Side-chain replacements in an antibody Fv against a Bacillaceae cytosolic protein

A helical lysine, within reach of both antibody chains, marked the site on this target, a cytosolic protein from Bacillaceae. Its helix also carried a glutamate and a glycine and led into a proline-containing loop, while a second helix offered another glutamate and a serine.

Target sequence: MNRFKKQCETSDNHKEPELRTRYYKANFQQVFQTVEKILGTDPSVTVVSISSEHGEISAETHDGIPAFLVVTVITLRPYETAVDILLSSEKFYIAGAYPIIKNKVSDLYSKLGESLPAAGSGKYGN

Starting Fv: VH: QVQLQESGPGLVAPSQSLSITCTVSGFSLTSYAVNWVRQPPGKGLEWLGMIYNSGTAYYNSALKSRLSISKDNSKSQVFLKMNSLHTDDTARYYCAREYENGMDYWGQGTTVTVSS VL: DIVLTQSPASLSASVGETVTITCRASGNIYNGLAWYQQKQGKSPQLLVYYASKLADGVPSRFSGSGSGTQYSLKINSLQPDDFGSYYCQHSSAIPYTFGGGTKLEIK

Structure prediction before any mutation:
């Protein structure tokens, strides 16, 4: 694990299983509104932009290390919607930023899983 | 100390508009979402709508066409506007802060009476 | 919209008794349920959020439970201060809704 990476981005083929793209048995609107609620009611988050047309929300996070967040929501099929998360720190940290930003990405997926019916992760990469 | 306080007109005539201001202190509106809830005399609680820390607002489905929620972050104020009032809109109106899927702090509420 | 059906609508009980109030949702709310207490003439106060988490300062004789569409608030060993109205409310989706309330009265 490279603890000094300043960026954590999920993908279908990510080597770390917990960072593989998550899929939900829900339509675009259900998933996008859930992401918007989680971010819009979180006091550690300042939403920067919302584009429902592009399925994208960007934000600044302020808990622990400051970071920039992008959540991307893409519907593949009527009830199969993917969520990808990018979280990046602009500052160097002596203990390394990657474990912290990775945990923040995993926590966001955990909150989504508590609110949406899961369809799997890394579906198209395996 | 977290506080919310509602300020409204008290008495309003039917067909007119209602405007209520929620003034908050002890927290930032850029960090917390705020809900609006009303309670008619002797009845239960009814959710009216909310505004996220981002400024996006959502409304009760039955009242959506008559409601508007906005805020001024620099003044620490959230605004509720309701058009086309009728007597069924008589209620105590509350604003409440949201934290972790609960409304953890409430204002004392302001009573609005809609009567000719 | 998710409808919350709260029961019973009213309940009489004595100090020291244990009572249970239920809240049934018309669809899965994924533990996004809160319970509020409202004493006469006062604002509601949060008791439980996320189905089972106790709000700060709430006595441990209050507990929430449930999942899916069925949730409960249990009050062990009732105290005089516990009498009033209780509401459930979901926040799992827009719009939020409240249950119809339960009035808890002294016997």
């Amino acid at each position: 694990m490279n603890r000094f990476k300043k960026q954590c981005e999920t993908s279908d083929n990510h080597k770390e299983p917990e960072l593989r793209t998550r899929y939900y048995k829900a339509n675009f609107q259900q998933v996008f509104q859930t992401v918007e609620k989680i971010l819009g009611t979180d006091p550690s988050v300042t939403v920067v932009s919302i584009s429902s047309e592009h399925g994208e929300i960007s934000a600044e996070t302020h808990d622990g290390i400051p970071a920039f967040l992008v959540v991307t929501v893409i519907t593949l099929r009527p009830y199969e919607t993917a969520v990808d998360i990018l979280l990046s720190s602009e500052k160097f940290y002596i203990a390394g930023a990657y474990p912290i930003i990775k945990n923040k990405v995993s926590d966001l997926y955990s909150k989504l899983g508590e609110s949406l019916p899961a369809a799997g992760s890394g579906k198209y990469g395996n | 100390q977290v506080q919310l306080q509602e300020s409204g007109p008290g008495l309003v005539a039917p067909s007119q508009s209602l405007s209520i201001t929620c003034t908050v202190s002890g927290f930032s509106l850029t960090s917390y979402a705020v809900n609006w809830v009303r309670q008619p005399p002797g009845k239960g609680l009814e959710w009216l709508g909310m505004i996220y820390n981002s400024g996006t607002a959502y409304y009760n489905s039955a009242l959506k066409s008559r409601l508007s929620i906005s805020k001024d972050n620099s003044k620490s104020q959230v605004f509720l506007k309701m058009n086309s009032l009728h007597t069924d809109d008589t209620a105590r109106y509350y604003c409440a802060r949201e934290y972790e899927n609960g409304m953890d702090y409430w204002g004392q509420g302001t009573t609005v009476t809609v009567s000719s | 919209d998710i409808v919350l059906t709260q029961s019973p609508a009213s309940l009489s009980a004595s100090v020291g008794e244990t009572v249970t109030i239920t809240c049934r949702a018309s669809g899965n709310i994924y533990n996004g349920l809160a319970w509020y207490q409202q004493k006469q003439g006062k604002s509601p106060q949060l008791l439980v959020y996320y189905a089972s988490k106790l709000a700060d300062g709430v006595p441990s004789r209050f507990s929430g439970s449930g999942s899916g569409t069925q949730y409960s608030l249990k009050i062990n060993s009732l105290q005089p201060d516990d009498f009033g109205s209780y509401y459930c409310q979901h926040s799992s989706a827009i719009p939020y809704t409240f249950g119809g309330g339960t009035k808890l009265e002294i016997k």

All structures and binding outcomes were computational predictions, and none was measured by experiment. Numbering is sequential along each chain and follows no antibody scheme. Antibody residues are marked heavy or light, and unmarked residues belong to the target.

In the starting model, K37 met heavy Y52, heavy N101, light S91 and light Y96. CDR-H2 engaged E36 and the backbone around G40, CDR-H1 covered P43, and the light chain reached E114 and S115. Each mutant was made from, and compared with, the best design so far, called the parent.

1. Heavy T56R with light Y96N was favored by the calculation. In CDR-H2, the threonine's hydrogen bond to E36 became a salt bridge, and the longer arginine also reached I50. In CDR-L3, the tyrosine had rested against K37, whereas asparagine found no steady partner. Heavy E98 newly touched T41. Closer engagement of E36 was a plausible source of the gain, although this mutant alone could not separate the replacements. It became the parent.

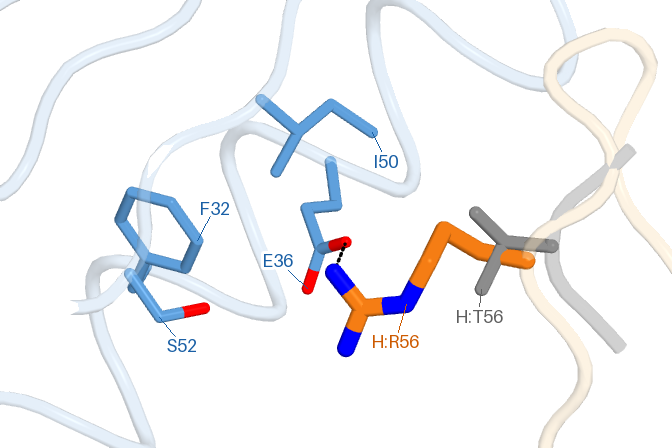
Heavy T56R near target E36 and I50, with the old side chain gray, the new one orange and target residues blue. In every panel, a dashed line is a polar contact in that particular model; the discussion ignores those that don't recur across predictions.

2. Heavy Y99R with light S91L left predicted affinity about the same. Arginine gave up the CDR-H3 tyrosine's contact with P43, while leucine in CDR-L3 kept the hydrogen bond to K37, which used the antibody's backbone. Heavy E98 gained a salt bridge to K37, but heavy Y58 left Q33 and light Y50 lost its bond to E114. These changes may have offset one another, and the parent was retained.

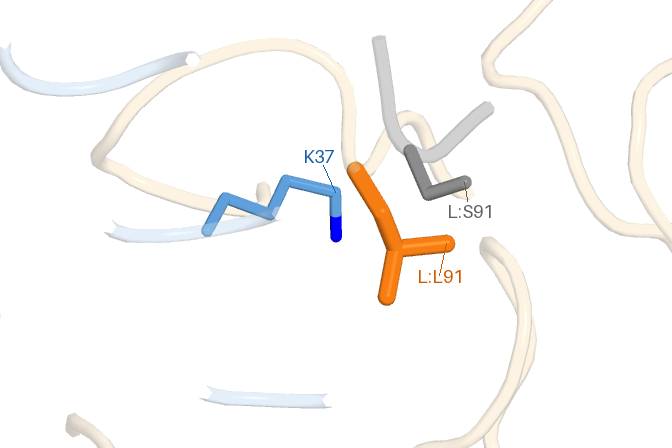
Light S91L beside target K37.

3. Light N96Y, a reversion, was predicted to stabilize the complex. Where asparagine had made no lasting contact, tyrosine hydrogen-bonded to K37, probably because its ring carried the hydroxyl far enough to meet the lysine. Heavy E98 also paired with K37, while heavy Y58 lost contact with Q33. This new parent differed from the start only by heavy T56R, which isolated the arginine as a predicted benefit.

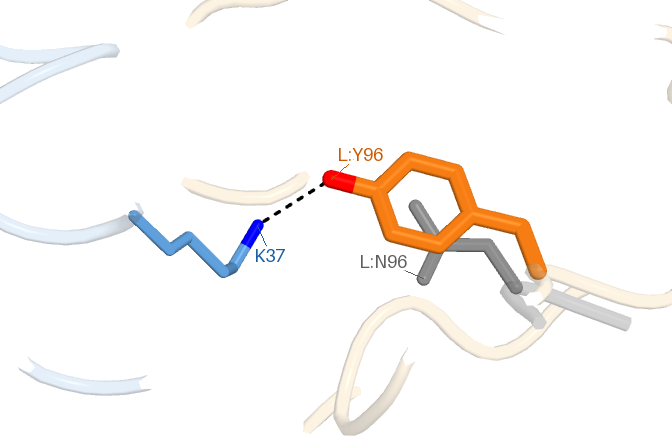
Light N96Y beside target K37.

4. Heavy R56K was strongly disfavored by the calculation. Arginine had lain against E36 and I50 and formed a salt bridge with the glutamate, but lysine only grazed them. Positive charge alone was evidently insufficient. The flat guanidinium group, with its longer reach and multiple hydrogen-bond donors, probably fitted the carboxylate better, and arginine stayed.

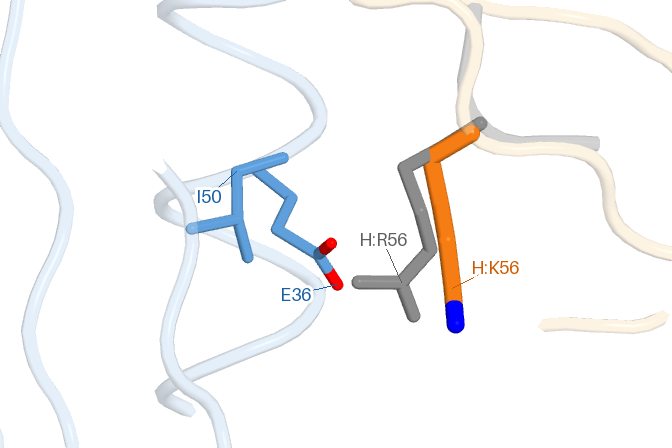
Heavy R56K with target E36 and I50.

5. For heavy Y52L with light S91G, predicted affinity was higher. The CDR-H2 tyrosine had spread across E36, K37, G40 and T41, whereas leucine covered only E36 and G40. Glycine made a backbone hydrogen bond to K37, which the parent's serine had scarcely reached. Heavy A33 gained contact with T41, heavy Y58 with Q33 and light Y30 with E114, although heavy E98 lost its salt bridge and heavy Y99 left P43. Smaller side chains may have let the surrounding loops settle closer, but neither replacement was tested alone. Both were carried forward.

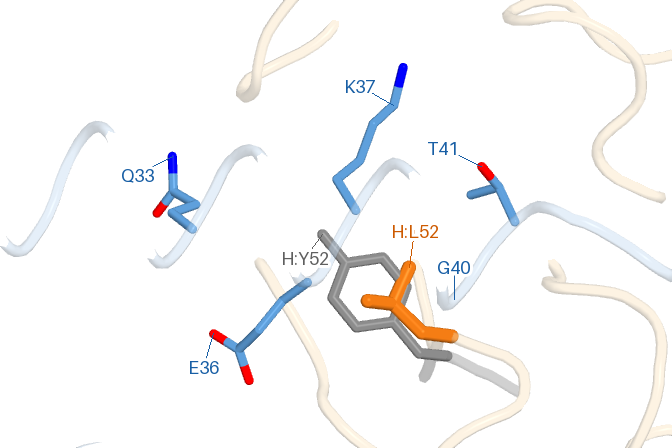
Heavy Y52L among target Q33, E36, K37, G40 and T41.

6. Heavy Y32M/E98F was computed to be highly unfavorable. In the parent, the CDR-H1 tyrosine leaned on P43 and the CDR-H3 glutamate on T41. The mutant could not be placed reliably on the target, so its contacts were unknown. Removing a ring from the proline or adding one beside the threonine could each have been costly. Neither replacement was kept.

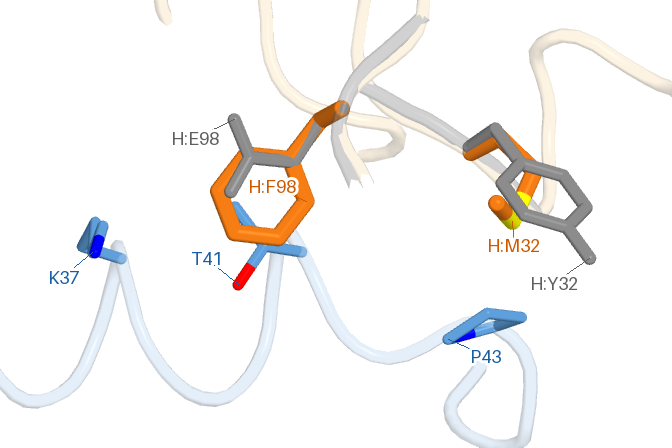
Heavy Y32M/E98F laid onto the parent's pose, with target K37, T41 and P43.

7. Heavy E98S alone had a large negative predicted effect and was set aside. The glutamate had contacted T41, but with serine the model again gave no dependable binding arrangement. Because this parent lacked the salt bridge to K37, the contacts hardly explained so great a loss. The glutamate may have supported the shape of CDR-H3 or the local charge balance, which would also fit the phenylalanine result.

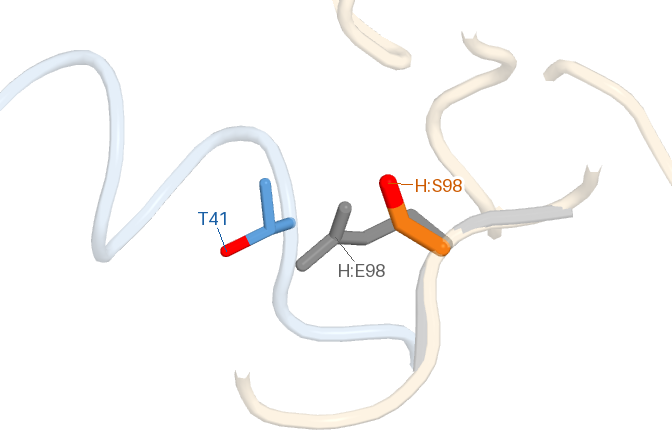
Heavy E98S laid onto the parent's pose, with target T41.

8. Light A93S was essentially neutral in the calculation. Neither alanine nor serine at this CDR-L3 position engaged the target consistently, so the added hydroxyl apparently had nothing to recognize. The parent was unchanged.

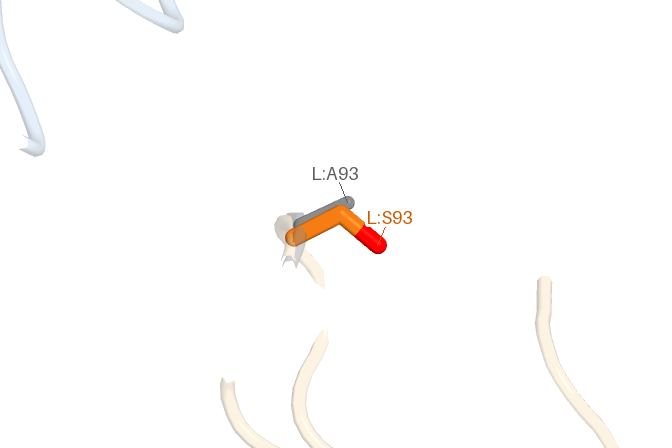
Light A93S, with no target residue near enough to be drawn.

9. Light Y30L was predicted to destabilize the complex. Leucine in CDR-L1 still touched E114 and S115, as tyrosine had, but heavy L52 lost contact with E36 and light I94 with Q33. The broad ring may have helped set the angle of the whole Fv on the target, and it was retained.

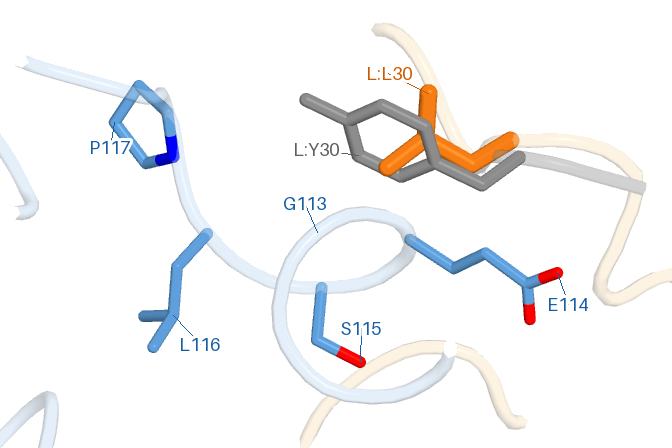
Light Y30L beside the target segment from G113 to P117.

10. Heavy R56N/G102A made little difference to predicted affinity and was not adopted. Asparagine stayed against E36, with a hydrogen bond in place of the salt bridge. Heavy position 102, in CDR-H3, had no steady contact before or after, and light I94 slipped off Q33. Unless alanine masked a loss, a neutral side chain that both bonded to and lay against E36 could substitute for arginine. The original threonine had supplied only the bond.

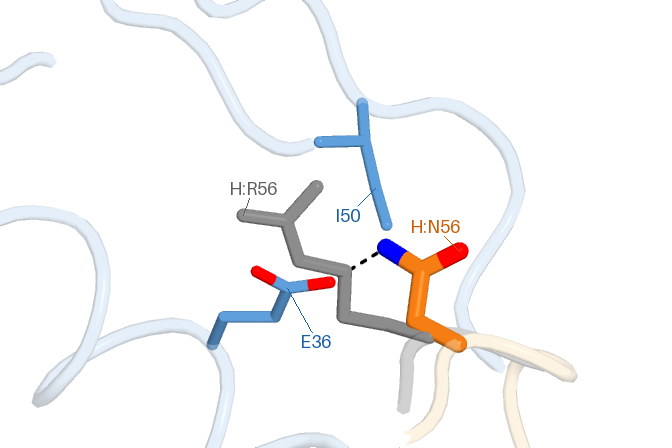
Heavy R56N with target E36 and I50.

11. Heavy Y58N with light Y50F was neither favored nor disfavored. The CDR-H2 tyrosine had touched Q33 and hydrogen-bonded to E36, whereas asparagine merely brushed Q33. In CDR-L2, phenylalanine lacked the hydroxyl and lost the bond to E114. Heavy R56 regained I50, perhaps in compensation. The lost bonds may also have been worth little, since water competes for polar groups. The parent stood.

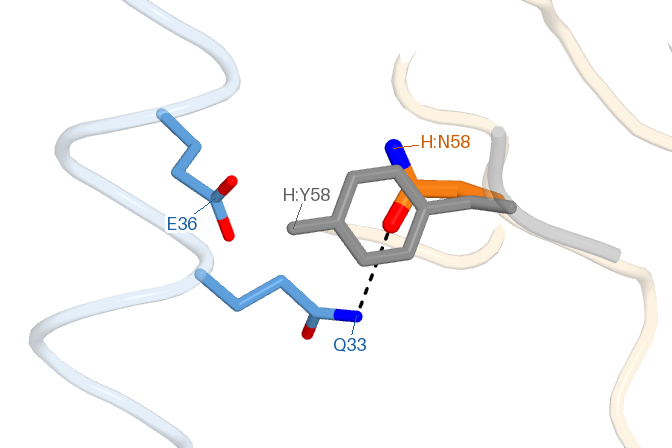
Heavy Y58N with target Q33 and E36.

12. Heavy R56H with light Y50R was computed to be about level with the parent, which remained. Histidine, like asparagine, lay against E36 and traded the salt bridge for a hydrogen bond. The light-chain arginine made the opposite trade at E114. Either the two effects canceled or both were small.

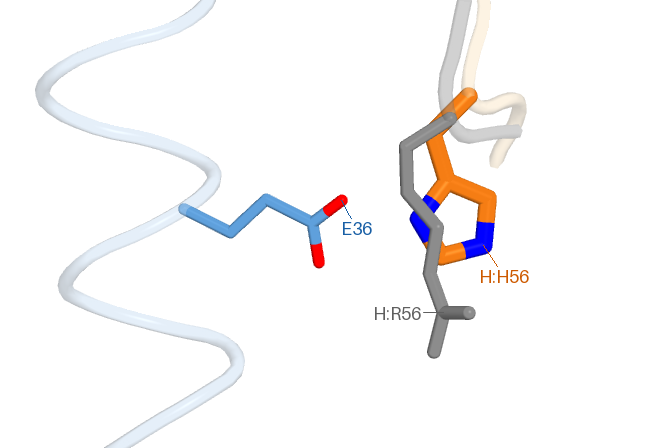
Heavy R56H beside target E36.

13. With light S92G/I94V, predicted affinity was much lower. Glycine preserved the backbone hydrogen bond to S115, but valine lost the isoleucine's contact with Q33 and only skimmed K37. A renewed salt bridge from heavy E98 to K37 and contact between heavy Y99 and P43 did not compensate. Reduced nonpolar coverage, a more flexible CDR-L3 or both could have been responsible. The pair was discarded.

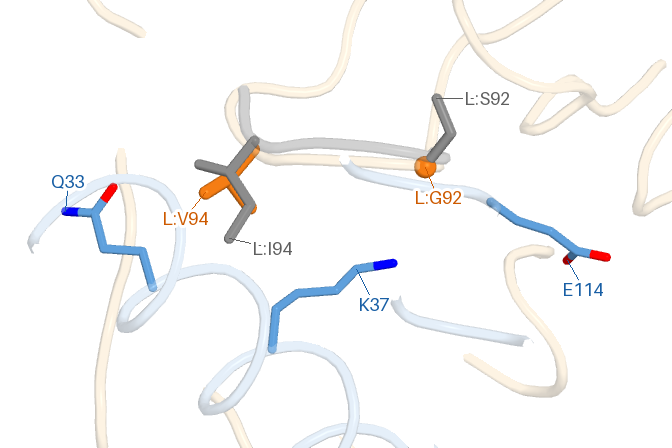
Light S92G/I94V with target Q33, K37 and E114.

14. Heavy S31G with light Y50R had no appreciable predicted effect. Glycine in CDR-H1 retained only a glancing approach to D42 and P43, where serine had rested on the proline, and heavy A33 left T41. Arginine again converted the hydrogen bond with E114 into a salt bridge, again without net gain for the pair, possibly because desolvating the charges offset their attraction. The parent was kept.

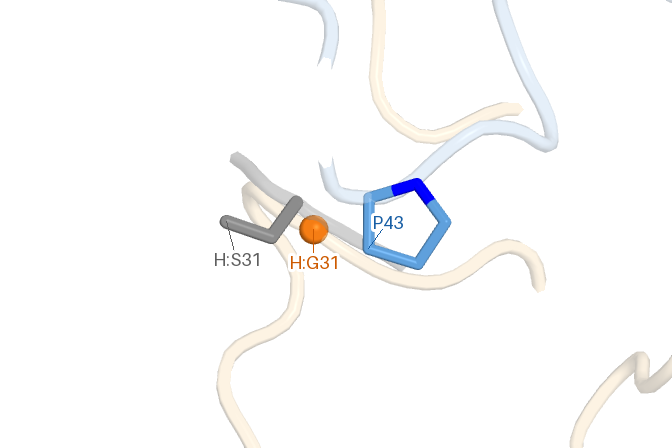
Heavy S31G beside target P43.

15. Heavy Y32F with light I94Y was predicted to destabilize the complex severely and was dropped. Phenylalanine maintained the contact with P43, but the light-chain tyrosine sat only loosely by Q33 and K37, where isoleucine had fitted. Light S92 lost its bond to S115 and heavy A33 its contact with T41, although heavy N53 gained a bond to the L39 backbone. Together with mutant 13, this suggested a narrow shape requirement at light position 94, though neither mutant isolated it.

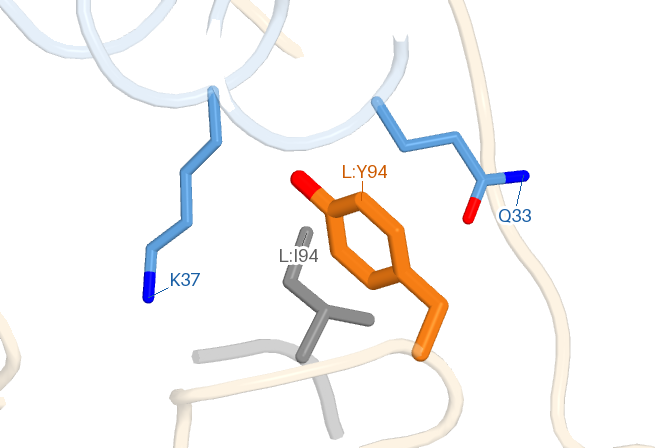
Light I94Y with target Q33 and K37.

The best design was mutant 5, which carried heavy Y52L/T56R and light S91G. Its predicted affinity was far higher than that of the starting Fv, and its interface was modeled with confidence.

Final Fv: VH: QVQLQESGPGLVAPSQSLSITCTVSGFSLTSYAVNWVRQPPGKGLEWLGMILNSGRAYYNSALKSRLSISKDNSKSQVFLKMNSLHTDDTARYYCAREYENGMDYWGQGTTVTVSS VL: DIVLTQSPASLSASVGETVTITCRASGNIYNGLAWYQQKQGKSPQLLVYYASKLADGVPSRFSGSGSGTQYSLKINSLQPDDFGSYYCQHGSAIPYTFGGGTKLEIK

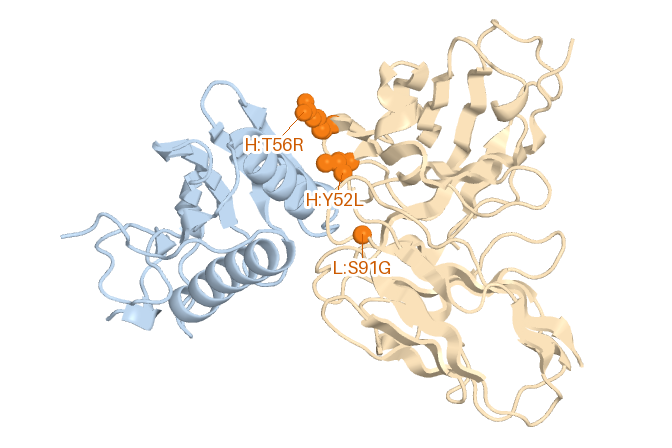
The final complex, with the target pale blue, the binder pale orange and the side chains that differ from the start as orange spheres.

The predictions favored a binder that surrounded K37 with hydrogen-bond partners, namely light Y96, heavy N101 and the backbone of light G91, with light I94 packed alongside. At E36 they favored arginine at heavy position 56, with asparagine or histidine tolerated in double mutants. Leucine at heavy 52 and glycine at light 91 were preferred as a pair, and tyrosine was preferred over leucine at light 30, against E114 and S115. Heavy E98 met T41, and the ring of heavy Y32 covered P43. Heavy N53 bonded to the backbone of G40, D42 and V45, but like heavy N101 it was never varied.

The calculations argued against lysine at heavy 56, asparagine at light 96 and loss of the glutamate at heavy 98, and, less certainly, against shrinking or enlarging the isoleucine at light 94. Heavy 31 and 58 and light 50 and 93 appeared more permissive. Overall, predicted affinity seemed to depend more on close fit around E36 and K37 than on additional salt bridges.